Client: The site on this HPt domain-containing protein is mostly helical, with aromatic and aliphatic side chains set among lysines, arginines and aspartates. How does a minibinder cover the greasy parts while satisfying the charged ones?

The target sequence is: MTIQECYDLMGGDYGEVAGRFVTEARVEKFAKMFLRDTSFEMLKQTMGQKDYKEAFRAAHTLKGVCQNLALKSLDGPVVELTDILRGYETLDVSGEKGQRIEELMDVIETQYRVIVSAIEQL

The starting binder is: SEEVSFLAVIVDKDGEVLFMKGMGDEDVDPDDPEEMAKEAAEDIKNFLEEEGIDPEDVEVEIFVPGRPPRTISAKRVLELLDQ

Predicted structure:
Amino acid sequence: MTIQECYDLMGGDYGEVAGRFVTEARVEKFAKMFLRDTSFEMLKQTMGQKDYKEAFRAAHTLKGVCQNLALKSLDGPVVELTDILRGYETLDVSGEKGQRIEELMDVIETQYRVIVSAIEQL
Amino acid sequence: SEEVSFLAVIVDKDGEVLFMKGMGDEDVDPDDPEEMAKEAAEDIKNFLEEEGIDPEDVEVEIFVPGRPPRTISAKRVLELLDQ
Repeated sequence: MTIQECYDLMGGDYGEVAGRFVTEARVEKFAKMFLRDTSFEMLKQTMGQKDYKEAFRAAHTLKGVCQNLALKSLDGPVVELTDILRGYETLDVSGEKGQRIEELMDVIETQYRVIVSAIEQL
Repeated sequence: SEEVSFLAVIVDKDGEVLFMKGMGDEDVDPDDPEEMAKEAAEDIKNFLEEEGIDPEDVEVEIFVPGRPPRTISAKRVLELLDQ
């Protein structure tokens, strides 16, 4: 599978990332480095612990990776979650905001698994 | 200063990518790669120490959407940490 086909499966923008990293070989190296990125696992762990400060830091890190690797299927949900978690000092998860967080985490995990599976087929 | 998302990346002399750290929504100037590198400097220092890598053997690349990549020596990045 080509890196271009991989980006189609991931729901990413190959044109954007190819412009940034210049060569197809470099794009592939950066995509494979995503397998080593721990920010999603940290996000999942800290959310399960209700440690919203550390969850914000993990979401913040994942956002930087998603935007620079042009992983568009993750970008929107991660941005929204990061914005919610920015208010961690006063975060009340007992209502609609808590429900939205759960919805976003489900979407993010689903898209994360799609992306990882695609990269593993390179 | 504006909020930006960037990648800080360590590359060796052969162009191999050794480390990647995403930094989202940092209050930094996207046209000041040293300011961005300073935000990642602790992570870079920790990685180099854990791997036993001499800062003189690697460079740091900074990627920001909409900007060309910028390169700073890892030695310079570690110097920024002390400022």

Consultant: All structures and outcomes here come from computation, with none measured. The binder starts with Leu7, Val9, Val17, Met20 and Phe63 against the target's hydrophobic patch, which includes Phe21, Phe30, Met33 and Val65. Binder Glu16, Asp25 and Glu61 form salt bridges, and the backbone of binder Gly24 hydrogen-bonds to target His60.

Client: How does S5Q+M20L+F63Y fare?

Consultant: It ranks far worse than the start. The edits alter three strand residues: Ser5, which hydrogen-bonds to target Gln67; Met20, which rests on target Met33; and Phe63, which lies against target Arg20, Phe21 and Phe30. No reliable pose emerges, so the contacts cannot show which edit is responsible.

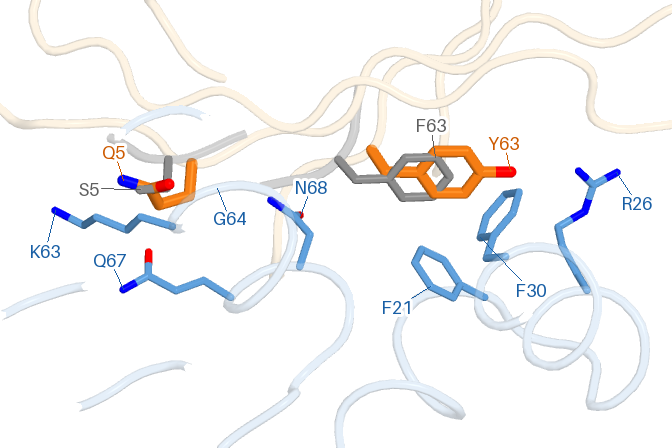
F63Y and S5Q with target Phe21, Phe30 and Gln67, showing old side chains in gray, new ones in orange and target residues in blue. Only one of the repeated predictions is pictured each time, with dashes for its possible hydrogen bonds; the text counts only contacts that most of the models share.

Client: What about L18G+K21P+D29P?

Consultant: Predicted affinity is lower. Binder Pro21 keeps the lysine's contact with target Thr61 and adds Val65, but the pose shifts, and binder Leu7 and Val17 leave target Val65 and Phe30. Positions 18 and 29 hardly engage the target either way. Glycine and proline both suit strands poorly, so they may unsettle the second strand.

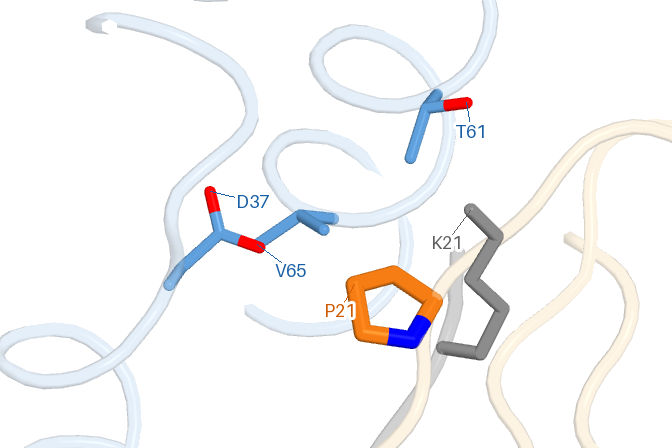
K21P with target Asp37, Thr61 and Val65.

Client: And S5R+G22N+F63L?

Consultant: That variant ranks worse. Binder Arg5 lies against target His60 and Gly64, giving up serine's hydrogen bond to Gln67. Binder Asn22 reaches target Thr61, while Leu63 keeps target Phe21 and Phe30 but loses Arg20. The binder shifts and breaks its backbone-to-backbone bond from Gly24 to target His60, perhaps to accommodate the added bulk at 5 and 22.

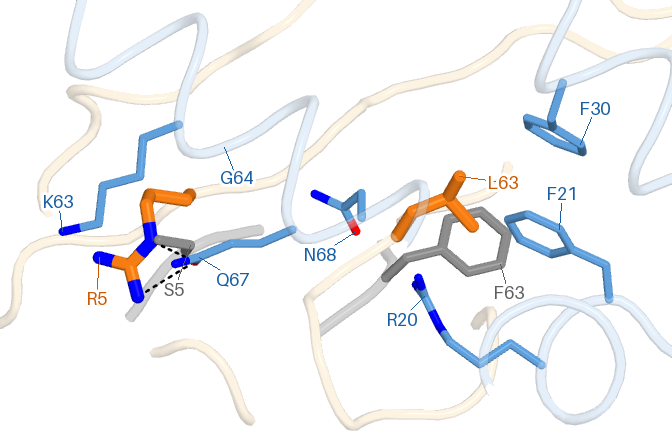
F63L and S5R with target Arg20, Phe21, Phe30 and Gln67.

Client: What happens with M20Q+G22A?

Consultant: It is predicted to bind far worse, and its placement is uncertain. Glutamine puts a polar amide where the binder's methionine meets target Met33. Alanine adds a methyl where glycine skims target Thr61, Gly64 and Val65. Burying a polar group or crowding that helix could each account for it.

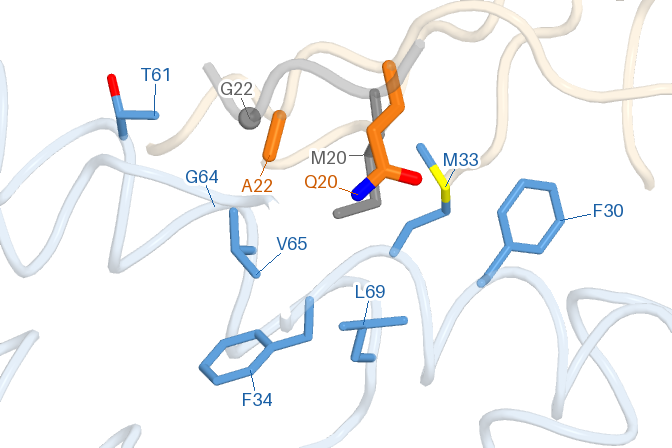
M20Q and G22A with target Met33, Thr61, Gly64 and Val65.

Client: How about L7Y+E61Q?

Consultant: The pair is predicted to be very harmful, with no dependable pose. Tyrosine may be too large for binder Leu7's place against target Val65 and Asn68. Glutamine also removes the charge that binder Glu61 needs for its salt bridge to target Arg26.

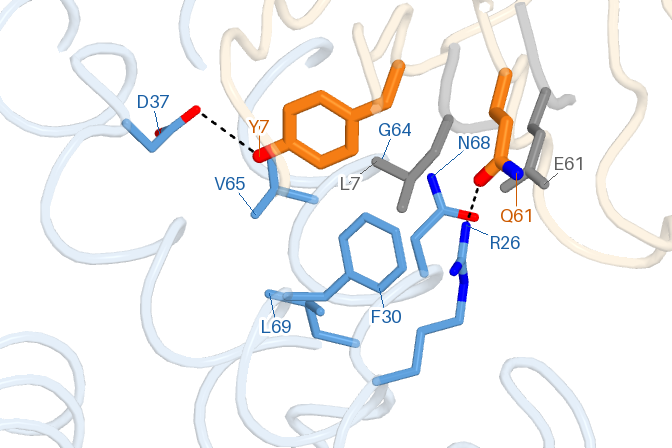
L7Y and E61Q with target Arg26, Val65 and Asn68.

Client: What does G24K+F63M do?

Consultant: Predicted affinity is much lower, and the complex cannot be modelled with confidence. Binder Gly24 brings its loop backbone right up to target His60, an approach lysine might obstruct. Methionine at 63 meanwhile removes the ring facing target Phe21 and Phe30.

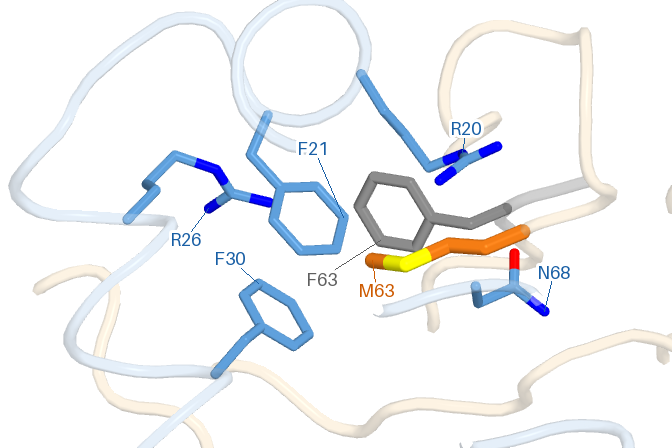
F63M with target Arg20, Phe21 and Phe30.

Client: And E16D+V17L?

Consultant: This variant ranks better and becomes the running best, so both edits carry forward. In this binder loop, Asp16 keeps the salt bridge to target Lys29 with a shorter side chain. Leu17 stays on target Phe30 and trades Met33 for Lys29. A lysine has a greasy stem and a charged tip, and this pair may serve both, though neither edit is tested alone.

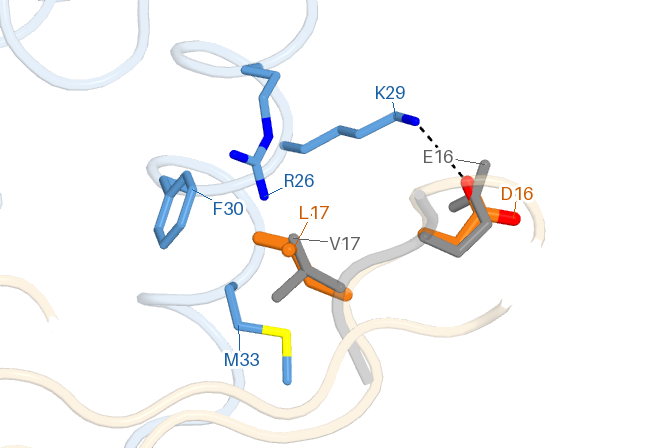
V17L and E16D with target Lys29, Phe30 and Met33.

Client: On that background, what about S5D+P65G?

Consultant: It ranks far worse. Binder Asp5 still touches target Gln67 but lacks serine's hydrogen bond, and Gly65 largely gives up proline's contact with target Asn68. The bond between the backbones of binder Gly24 and target His60 also goes. These lost hydrogen bonds may matter, but the two edits cannot be separated here.

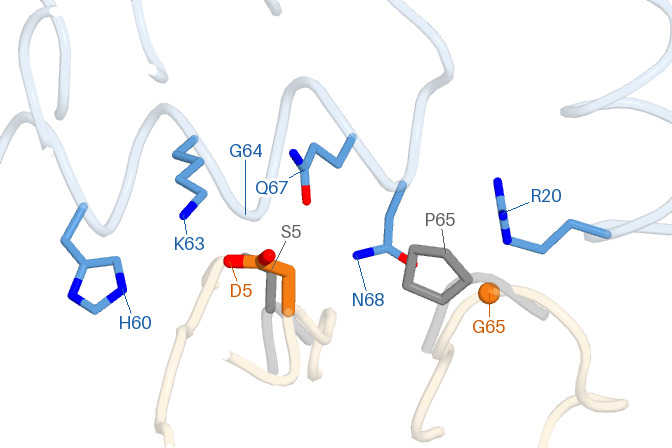
S5D and P65G with target His60, Gln67 and Asn68.

Client: How does S5L+D16E compare?

Consultant: Predicted binding is far worse. Binder Leu5 covers target Lys63, Gly64 and Gln67, but its side chain cannot hydrogen-bond. The restored Glu16 only grazes target Lys29. Binder Glu3 finds target His60 and Lys63, while Gly24 loses its bonds to His60. The new contacts apparently do not replace the old ones.

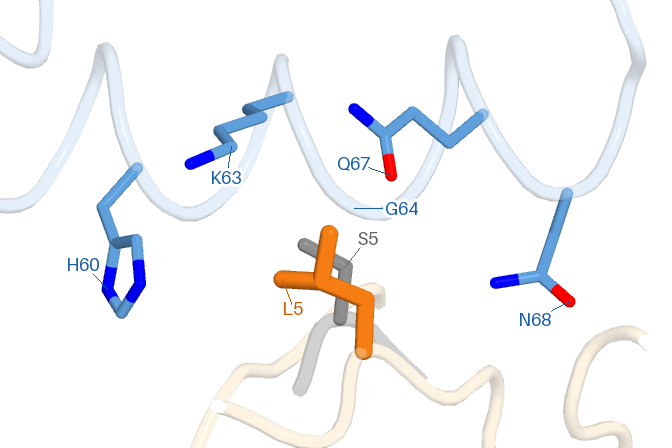
S5L with target Lys63, Gly64 and Gln67.

Client: What about M23A+F63Y+P65G?

Consultant: The combination is predicted to be harmful. Binder Tyr63 keeps the ring's contacts and adds a hydrogen bond to target Arg26, and binder Glu3 gains a salt bridge to target Arg86. Gly65 loosens the contact with target Asn68, while binder position 23 only brushes target His60 before and after. The contacts do not clearly explain the decline.

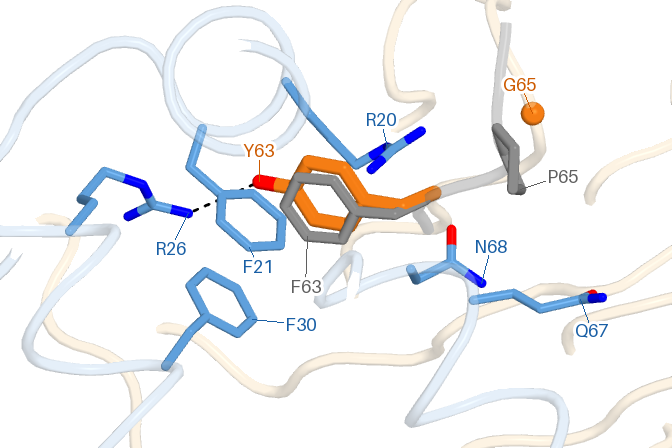
F63Y and P65G with target Phe21, Arg26, Phe30 and Asn68.

Client: And L7V+F63I?

Consultant: It ranks far worse, leaving no trustworthy pose. Both edits stay hydrophobic but branch close to the backbone. Valine may fall short of target Phe30, Val65 and Asn68, which binder Leu7 reaches in the running best, and isoleucine lacks the flat face of binder Phe63. Shape seems to matter as well as greasiness.

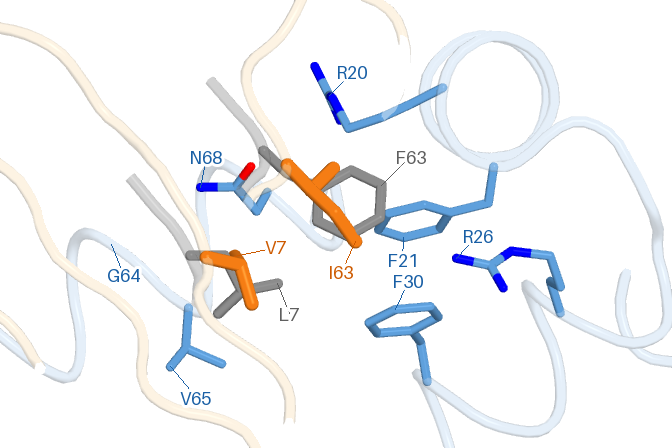
F63I and L7V with target Phe21, Phe30, Val65 and Asn68.

Client: What comes of F6Y+E61R?

Consultant: Predicted affinity is far lower. Binder position 6 is marginal to the interface with either ring. Arg61 replaces the salt bridge to target Arg26 with a like charge and finds no stable partner, making repulsion a plausible cause. Binder Gly24 also loses its backbone pairing with target His60.

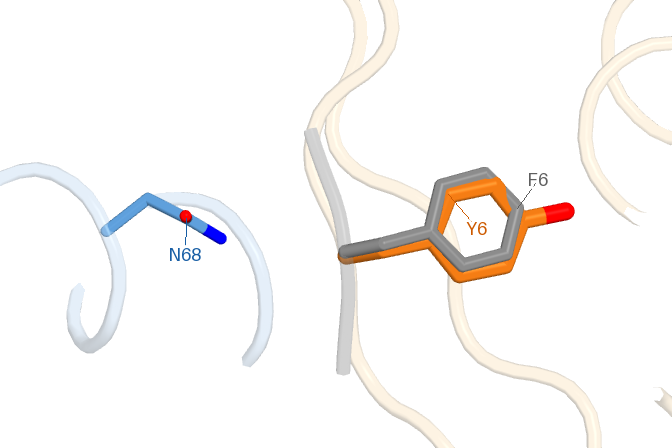
F6Y with target Asn68.

Client: How about M23S+F63S+P65Y?

Consultant: That one is predicted to bind worse. Binder Ser63 is too small to cover target Arg20, Phe21 and Phe30, which probably costs hydrophobic burial. Tyr65 leaves target Asn68 and merely grazes target Glu16 and Arg20, and Ser23 adds little. Binder Phe6 gains a backbone bond to target Asn68, but Leu7 slips off target Val65.

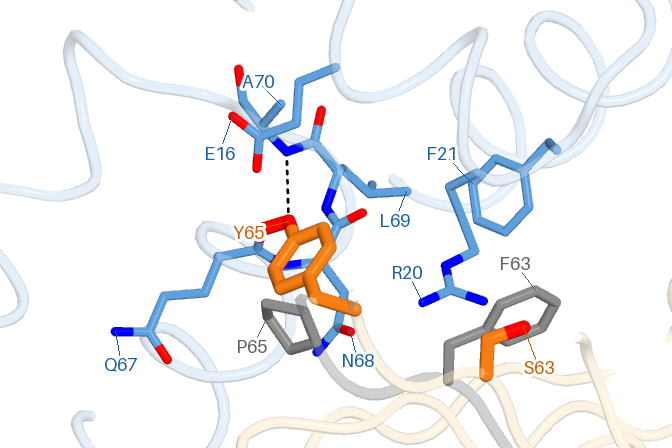
P65Y and F63S with target Glu16, Arg20, Phe21 and Asn68.

Client: And L17D+K21H+R67Y?

Consultant: It ranks worse. Binder Asp17 stays against target Lys29 and Phe30 and gains a salt bridge to Arg26, but neighbouring binder Asp16 loses its bridge to Lys29. Binder His21 lets go of target Thr61, and position 67 has no lasting contact either way. A carboxylate beside target Phe30 may cost more to desolvate than its new bridge repays.

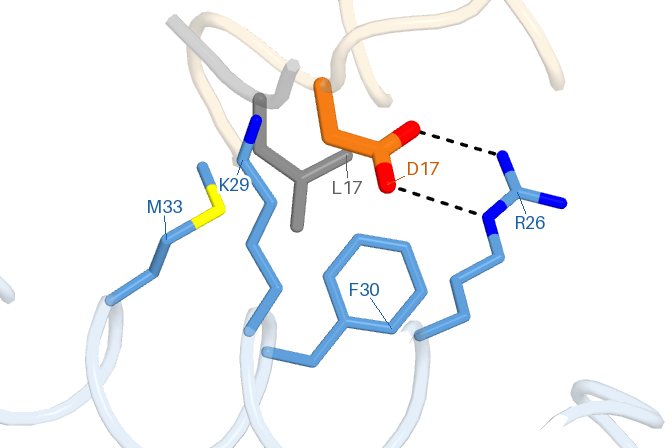
L17D with target Arg26, Lys29 and Phe30.

Client: What does G15I+K21M give?

Consultant: Much lower predicted affinity. Binder Ile15 finds no partner where glycine skirted target Lys29, and Met21 moves from target Thr61 to Val65 and Leu69. The pose shifts, taking binder Leu7 off target Val65 and Leu17 off target Lys29 and Phe30. Methionine may pull the strand out of position, or the loop may need its glycine.

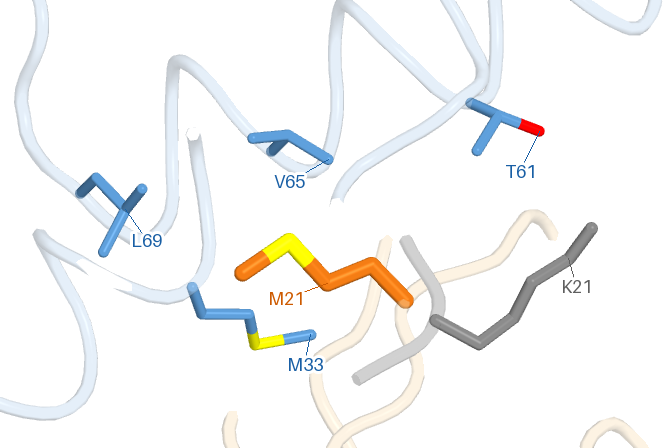
K21M with target Thr61, Val65 and Leu69.

Client: What about F6I+F63Y+P65G?

Consultant: This variant is predicted to bind better, and all three edits join the running best. Binder Tyr63 lies against target Arg20, Phe21 and Phe30 and hydrogen-bonds to Arg26. Ile6, like the phenylalanine, only skims target Gly64 and Asn68, and Gly65 makes little contact. Binder Met23 now settles on target His60. Since F63Y+P65G ranks worse alongside M23A, the difference lies in having Ile6, keeping Met23, or both.

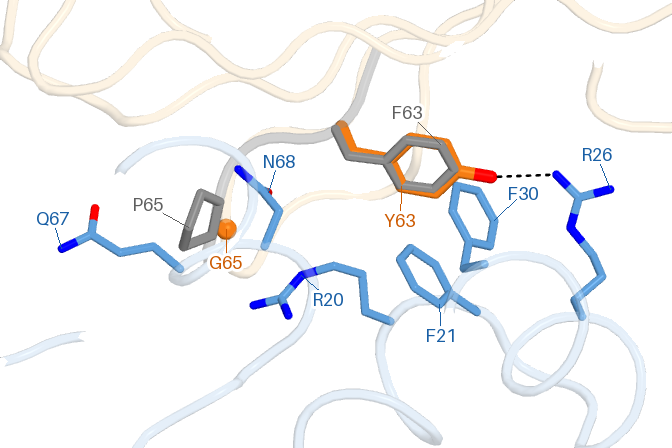
F63Y and P65G with target Arg20, Phe21, Arg26 and Phe30.

Client: And S5D+M23A+V64A?

Consultant: It ranks worse than the running best. Binder Asp5 gains a salt bridge to target Lys63 but loses the hydrogen bond to Gln67. Ala23 gives up methionine's packing on target His60, and position 64 stays peripheral. Binder Lys21 and Glu26 also lose hydrogen bonds to target Thr61 and His60, so the loosening along this helix may outweigh the new bridge.

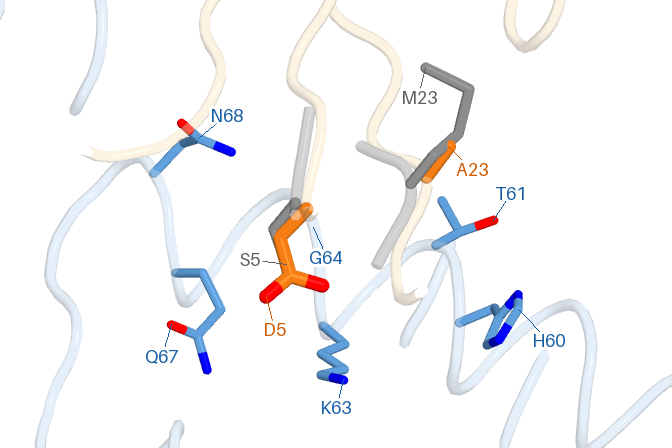
S5D and M23A with target His60, Lys63 and Gln67.

Client: Which design is best overall?

Consultant: The one carrying F6I+E16D+V17L+F63Y+P65G, which ranks far better than the start and has a confidently predicted interface.

Its sequence is: SEEVSILAVIVDKDGDLLFMKGMGDEDVDPDDPEEMAKEAAEDIKNFLEEEGIDPEDVEVEIYVGGRPPRTISAKRVLELLDQ

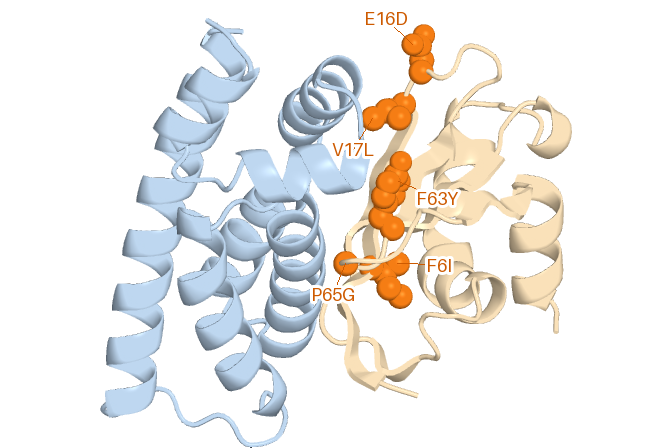
The whole final complex, with the target in pale blue, the binder in pale orange and side chains that differ from the start as orange spheres.

Client: So what does this target want from a binder?

Consultant: The predictions favor well-fitted hydrophobic cover with polar partners around it, though the edits come in groups, so individual preferences are inferred. Binder Leu7, Val9 and Leu17 gather on target Phe30, and Met20 covers target Met33 and Val65. Binder position 63 appears to need an aromatic ring against target Phe21 and Phe30, with tyrosine also able to hydrogen-bond to Arg26.

Around that patch, the favored design has acids at binder 16, 25 and 61, facing target Lys29, the Lys63 and Arg86 pair, and Arg26 respectively. It keeps a small hydroxyl at binder 5 for target Gln67, Lys21 for target Thr61, and Met23, Gly24 and Glu26 for target His60.

The predictions argue against replacing binder Ser5 or Lys21, resizing Leu7, dropping the ring at 63, removing the negative charge at 61, or adding side chains at Gly22 and Gly24. Above all, they disfavor gaining a contact at the cost of the backbone bond between binder Gly24 and target His60, which disappears in many of the variants that rank worse.